Client: The target is an HTH araC/xylS-type domain-containing protein from Paenibacillus: MTGQSSLRRSIEQSVVPALSARDRFRLVIRYMEDNMGEKLTRQQLAGLLFLHPSYFNRAFKQVYGMSSIQMLRTLRLRRAVQLLEESDHTLEQIAAACGFGEANYFNKVFKERAGQTPGEYRNRMNLNRSVNE

My starting nanobody, numbered sequentially along the chain: QVQLQESGGGLVQPGGSLRLSCAASGSSFILSDVGWYRQPPGKQREWVATIDFFGEATYADSVKGRFAISRDNAKNTVYLQMNDLKPEDTAVYYCNAELGSRESWGQGTQVTVSS

In silico complex, binder last:
Amino acid sequence: MTGQSSLRRSIEQSVVPALSARDRFRLVIRYMEDNMGEKLTRQQLAGLLFLHPSYFNRAFKQVYGMSSIQMLRTLRLRRAVQLLEESDHTLEQIAAACGFGEANYFNKVFKERAGQTPGEYRNRMNLNRSVNE
Amino acid sequence: QVQLQESGGGLVQPGGSLRLSCAASGSSFILSDVGWYRQPPGKQREWVATIDFFGEATYADSVKGRFAISRDNAKNTVYLQMNDLKPEDTAVYYCNAELGSRESWGQGTQVTVSS
Repeated sequence: MTGQSSLRRSIEQSVVPALSARDRFRLVIRYMEDNMGEKLTRQQLAGLLFLHPSYFNRAFKQVYGMSSIQMLRTLRLRRAVQLLEESDHTLEQIAAACGFGEANYFNKVFKERAGQTPGEYRNRMNLNRSVNE
Repeated sequence: QVQLQESGGGLVQPGGSLRLSCAASGSSFILSDVGWYRQPPGKQREWVATIDFFGEATYADSVKGRFAISRDNAKNTVYLQMNDLKPEDTAVYYCNAELGSRESWGQGTQVTVSS
């Protein structure tokens, strides 16, 4: 067992390249996914990689085409879409779970990005399911 | 609801290059995963490449190293850079955007690789 574990680890190390900037930033994105219900600041996110916030912002945007805070908002909205489709949670519950805080703010941000309110989105999804059933 | 329009297709000689564009209208583009598919003459549509909303790209084996997918969220556009084109790359190319259970397709753009 020891020999096989050592071999597997050697193979994994030889196949996986040294961490790129993108790989390091994926760790930050995973942190966002795991903690999106909490308040997350640019300083906290940069701190995960021991980077100055100004450098982190520029490098992150260069890799992903958006700032880390914009990415966090996108992740929150994507989780909200999942909850709207797959749960009976109220809009208030979804706003809290996704890190938007109040439902009014959630409604505004969701409409701005998705083109309709969360309630309108859910209603269309329920209507489509009813038609298909 | 996302509406998609492909452009950039055309006739090119083997070894040449083209860049396809998939322009999106609608406010949900940045939340979407976007893929390129192609339908060769007389064959079924096949997957070519995907870029998720993070910007992570994956490719079919037949195009790895020759094609590059990218996205510009500010312009609501996804690109497919096709290099070292071969006759077998001849197809109608379609883009596809996926969000949750919803999916949108463009109308397609013709790419023809012939000498």

Consultant: Every structure and binding outcome here is computed rather than measured.

Client: Is the S28G variant predicted to bind the target less well than the starting design?

Consultant: No, it is predicted to bind just as well. The start has no reliable modelled placement for comparison. G28, in CDR1, makes a backbone-to-backbone hydrogen bond with target R113, which needs no side chain. The start remains our template, the best design so far.

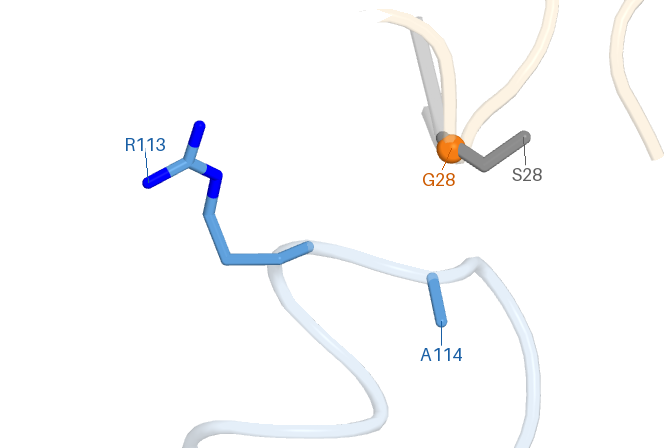
S28G near target R113 and A114, with the old side chain gray, the new one orange and target residues blue. These views use one predicted model apiece and draw its polar contacts as dashes; the description keeps to bonds found in a majority of the models.

Client: Would the binder be expected to bind better or worse after F53L?

Consultant: Neither, the prediction is similar. L53, in CDR2, rests against target M71, T74 and R78. Both side chains are hydrophobic, which may explain the tie. F53 stays.

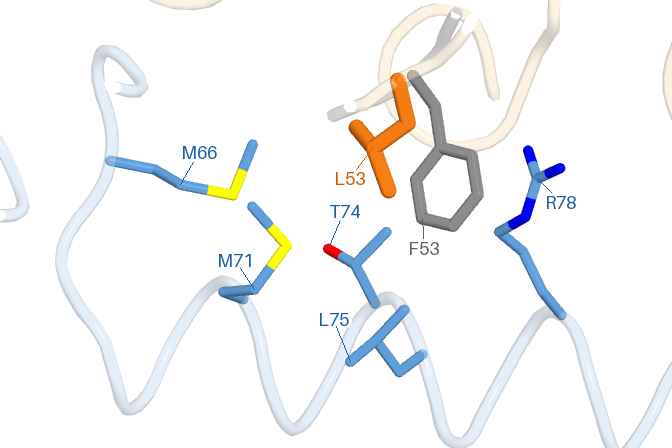
F53L with target M71, T74, L75 and R78.

Client: Real talk, is S101R bad news for predicted binding?

Consultant: No, good news: predicted binding rises. Where the template had no settled position, R101 in CDR3 now lies against target E85 and hydrogen-bonds to it through its own backbone. Arginine plausibly suits that acidic neighbor, despite the positive target R129 nearby. This becomes the template.

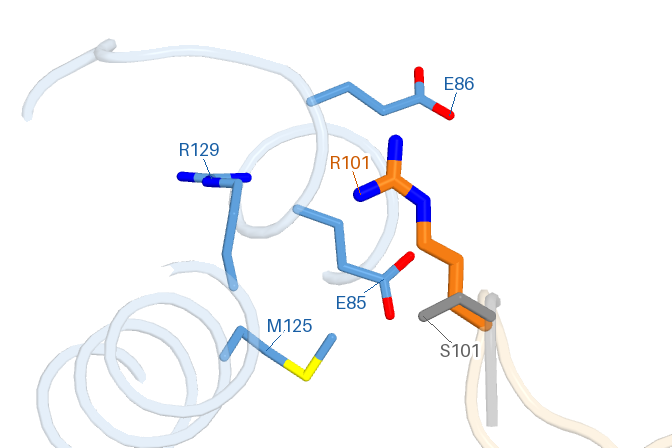
S101R with target E85, E86 and R129.

Client: Rate L31F as positive, negative or null for computed affinity.

Consultant: Strongly negative, by prediction. L31, in CDR1, nestles against target T74 and L77, and its backbone hydrogen-bonds to R78. With phenylalanine, the complex cannot be modelled confidently. The ring may fit this spot poorly, so we keep leucine.

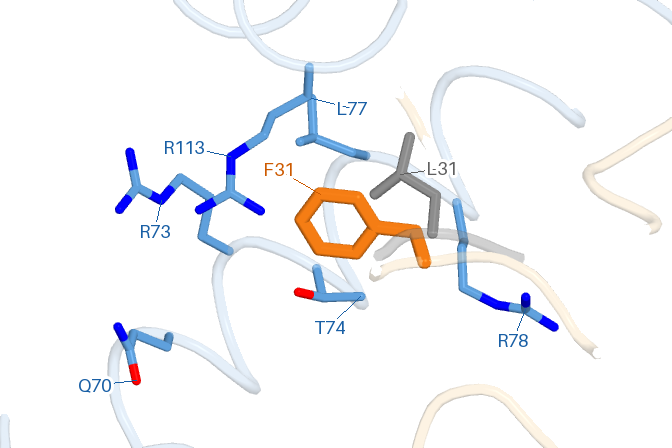
L31F laid onto the template's pose, with target T74, L77, R78 and R113.

Client: Claim: the L99V variant and the template are predicted to bind about equally. True or false?

Consultant: False; the variant is predicted to bind worse. Either residue at this CDR3 position touches target V81, and binder F54 even gains contact with target L75. The contacts don't explain the drop, though shorter valine may pack less snugly. L99 stays.

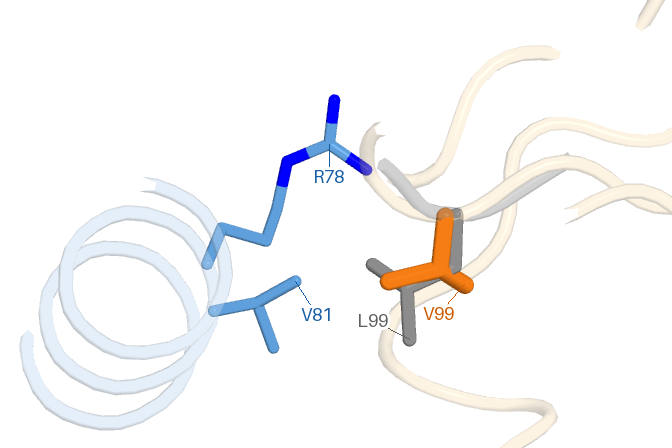
L99V with target R78 and V81.

Client: Would a variant with L31D and F53E be predicted to bind weaker than the template, or stronger?

Consultant: Much weaker, the predictions suggest, and no dependable placement remains. The swaps remove L31 from target T74 and L77, and F53 from target M71, T74, L75 and R78. Burying charges on that largely nonpolar surface is probably costly, but the blame can't be divided. Neither is kept.

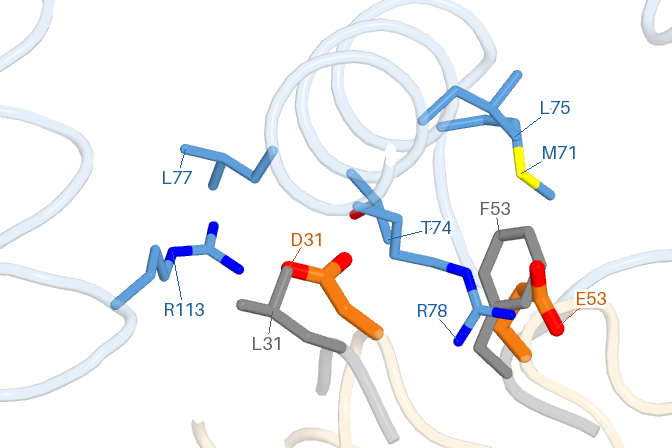
L31D and F53E laid onto the template's pose, with target M71, T74, L75, L77 and R78.

Client: Is the I30P variant expected to bind less well than the template?

Consultant: Yes, less well in the prediction. Both residues only graze target T74 and R113, so contacts offer no explanation. Proline might constrain CDR1 awkwardly. I30 stays.

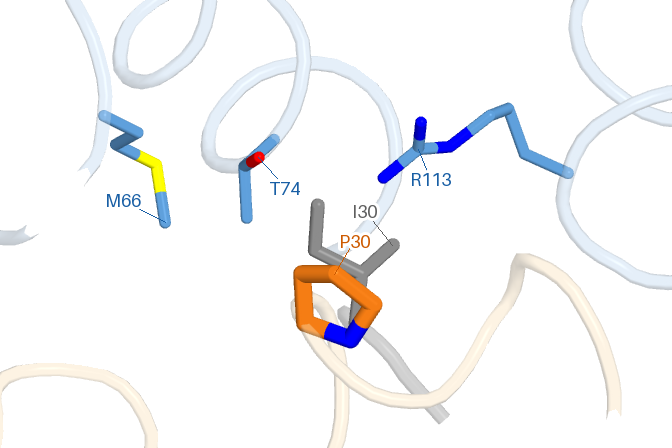
I30P with target M66, T74 and R113.

Client: Would modelled binding be better or worse after L31E?

Consultant: Far worse, the predictions say. Without leucine against target T74 and L77, the binder again has no trustworthy placement, this time from one acidic swap. Despite the target arginines nearby, the spot seems to want a nonpolar side chain. The template is unchanged.

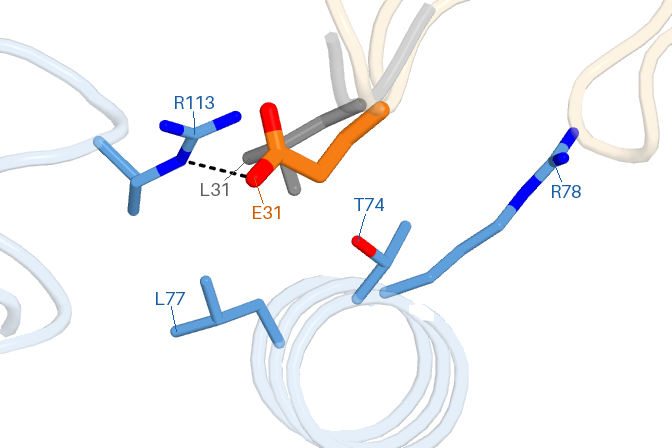
L31E with target T74, L77, R78 and R113.

Client: Is S32Y bad news for computed binding?

Consultant: No, predicted binding improves. Tyrosine, like serine, merely brushes target R78, so the effect may be indirect, through the shape of CDR1. Binder L31 gains target A114 and binder F54 gains target L75, while binder S27 loses a hydrogen bond to the backbone of target G115. Y32 joins the template.

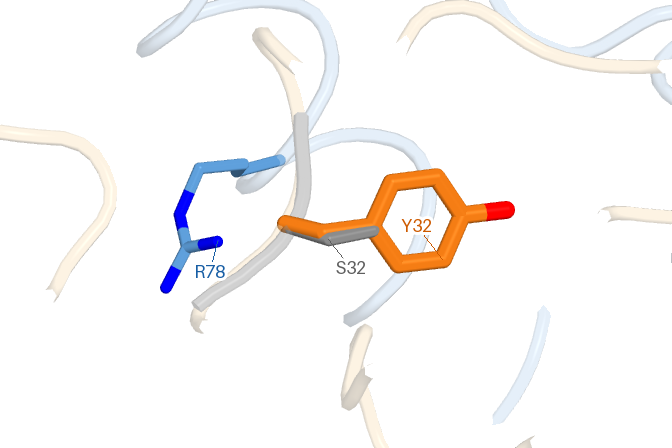
S32Y beside target R78.

Client: Rate G55N for predicted affinity: positive, negative or null?

Consultant: Positive, as modelled. Glycine in CDR2 hardly reached target R22, whereas asparagine leans on target Y64, and binder E56 now meets target R22. A side chain here seems to extend the interface. We carry N55 forward.

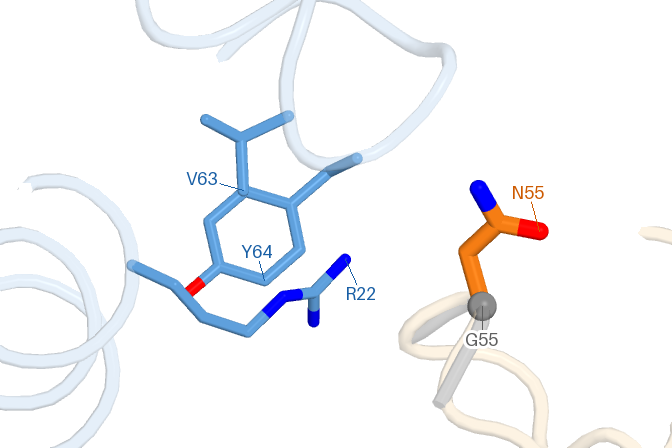
G55N with target R22, V63 and Y64.

Client: Claim: with S28E and R102S, the variant is expected to bind about as well as the template. True or false?

Consultant: False; it is predicted to bind better. E28 retains serine's packing and backbone hydrogen bond with target R113 and adds a salt bridge to it. In CDR3, S102 keeps target Y121 and gives up M125 and R124, removing a positive charge from beside that arginine. Both swaps make electrostatic sense, though neither can be credited alone. Both enter the template.

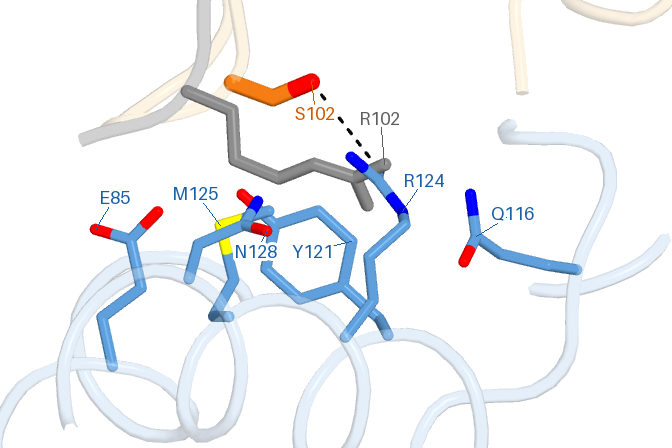
R102S with target Y121, R124 and M125.

Client: Would the S27D variant be predicted to bind weaker than the template, or stronger?

Consultant: Weaker, going by the prediction. S27, in CDR1, hydrogen-bonds to the backbone of target R113 and touches A114. Aspartate keeps only the A114 contact, probably because a carboxylate cannot donate a hydrogen bond as serine's hydroxyl can. S27 stays.

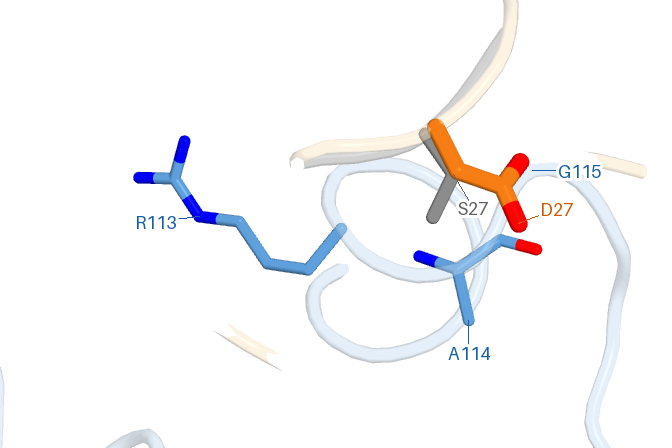
S27D with target R113, A114 and G115.

Client: Is a variant with F54Q and G100R predicted to bind less well than the template?

Consultant: No, it is expected to bind better. In CDR2, Q54 keeps contact with target Y64 and a backbone hydrogen bond to target R22, but loses phenylalanine's packing against I29, M71 and L75. In CDR3, glycine only skimmed the surface, while R100 lies along target V81, Q82 and E85 and forms salt bridges with E85 and E86. Binder R101 also gains a salt bridge to E85. The charge pairing may outweigh the lost packing, but neither swap is isolated. The template takes both.

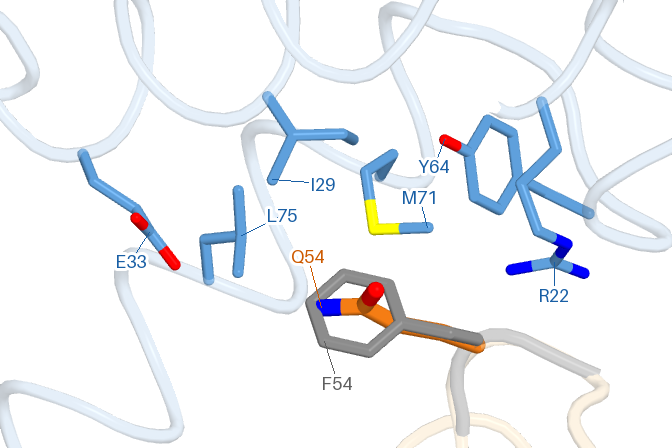
F54Q with target R22, I29, Y64, M71 and L75.

Client: Is predicted binding better or worse after L31F together with R101S?

Consultant: Predicted to be far worse. F31 keeps most of leucine's contacts but loses target T74. S101 hydrogen-bonds to target E85, without arginine's salt bridge or packing. Binder I30 loses target Q70 and binder S102 loses target Y121, although binder E56 gains a salt bridge to target R26. Earlier rounds favored both L31 and R101, so both swaps may contribute. Neither is kept.

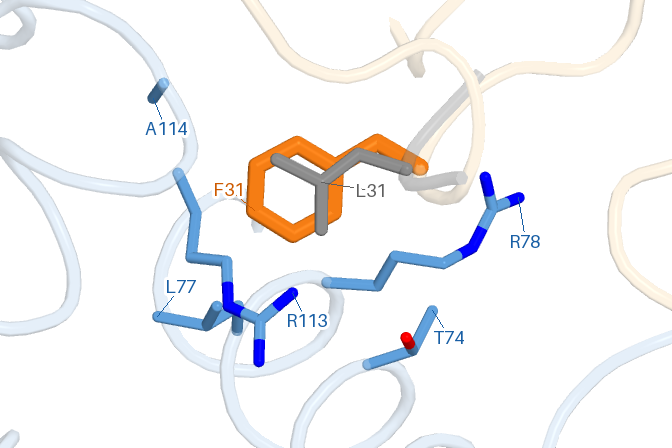
L31F with target T74, L77, R78, R113 and A114.

Client: Real talk, is I30F bad news?

Consultant: Yes, predicted binding suffers. Both side chains sit against target M66 and Q70, and binder N55 even gains a backbone hydrogen bond to target R22, so the contacts leave this unexplained. I30 stays.

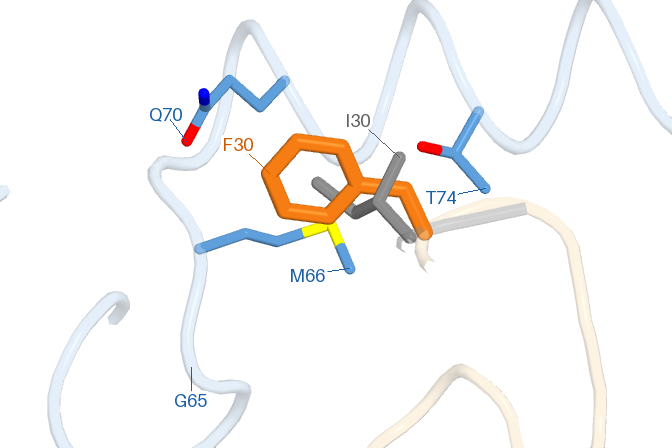
I30F with target M66, Q70 and T74.

Client: Which design comes out best overall?

Consultant: The template carrying S28E, S32Y, F54Q, G55N, G100R, S101R and R102S. It has a confidently modelled interface and is predicted to bind far better than the start: QVQLQESGGGLVQPGGSLRLSCAASGSEFILYDVGWYRQPPGKQREWVATIDFQNEATYADSVKGRFAISRDNAKNTVYLQMNDLKPEDTAVYYCNAELRRSESWGQGTQVTVSS

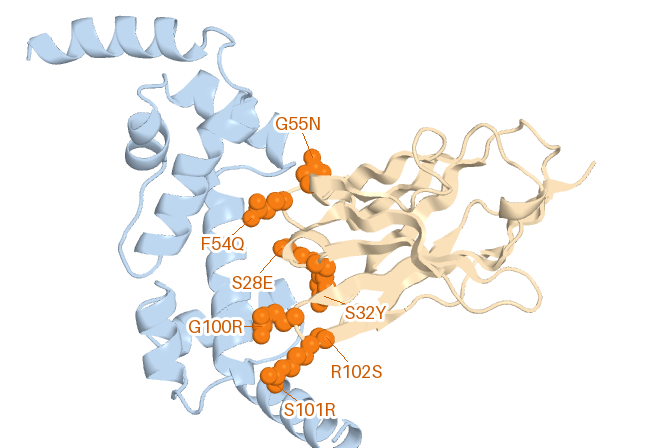
The final complex, with the target pale blue, the binder pale orange and side chains that differ from the start as orange spheres.

Client: So what does this target want from a binder?

Consultant: The predictions favor a hydrophobic center on the target's helical stretch from M71 to V81, covered by binder L31, F53 and L99. Leucine looks best at 31 and beats valine at 99. At 53 it ties with phenylalanine, though only in the uncertain starting design.

Around that center, they favor complementary charges: binder R100 and R101 facing target E85 and E86, and binder E28, D33 and E56 facing target R113, R78 and R22, respectively. The D33 and E56 pairings come from the model alone, without swaps to test them. At the edges, they favor a hydrogen-bond donor at binder 27, asparagine at 55 against target Y64, and tyrosine at 32, perhaps for loop shape.

They argue against acids or phenylalanine at binder 31, proline or phenylalanine at 30, aspartate at 27 and, less certainly, a positive charge at 102 beside target R124.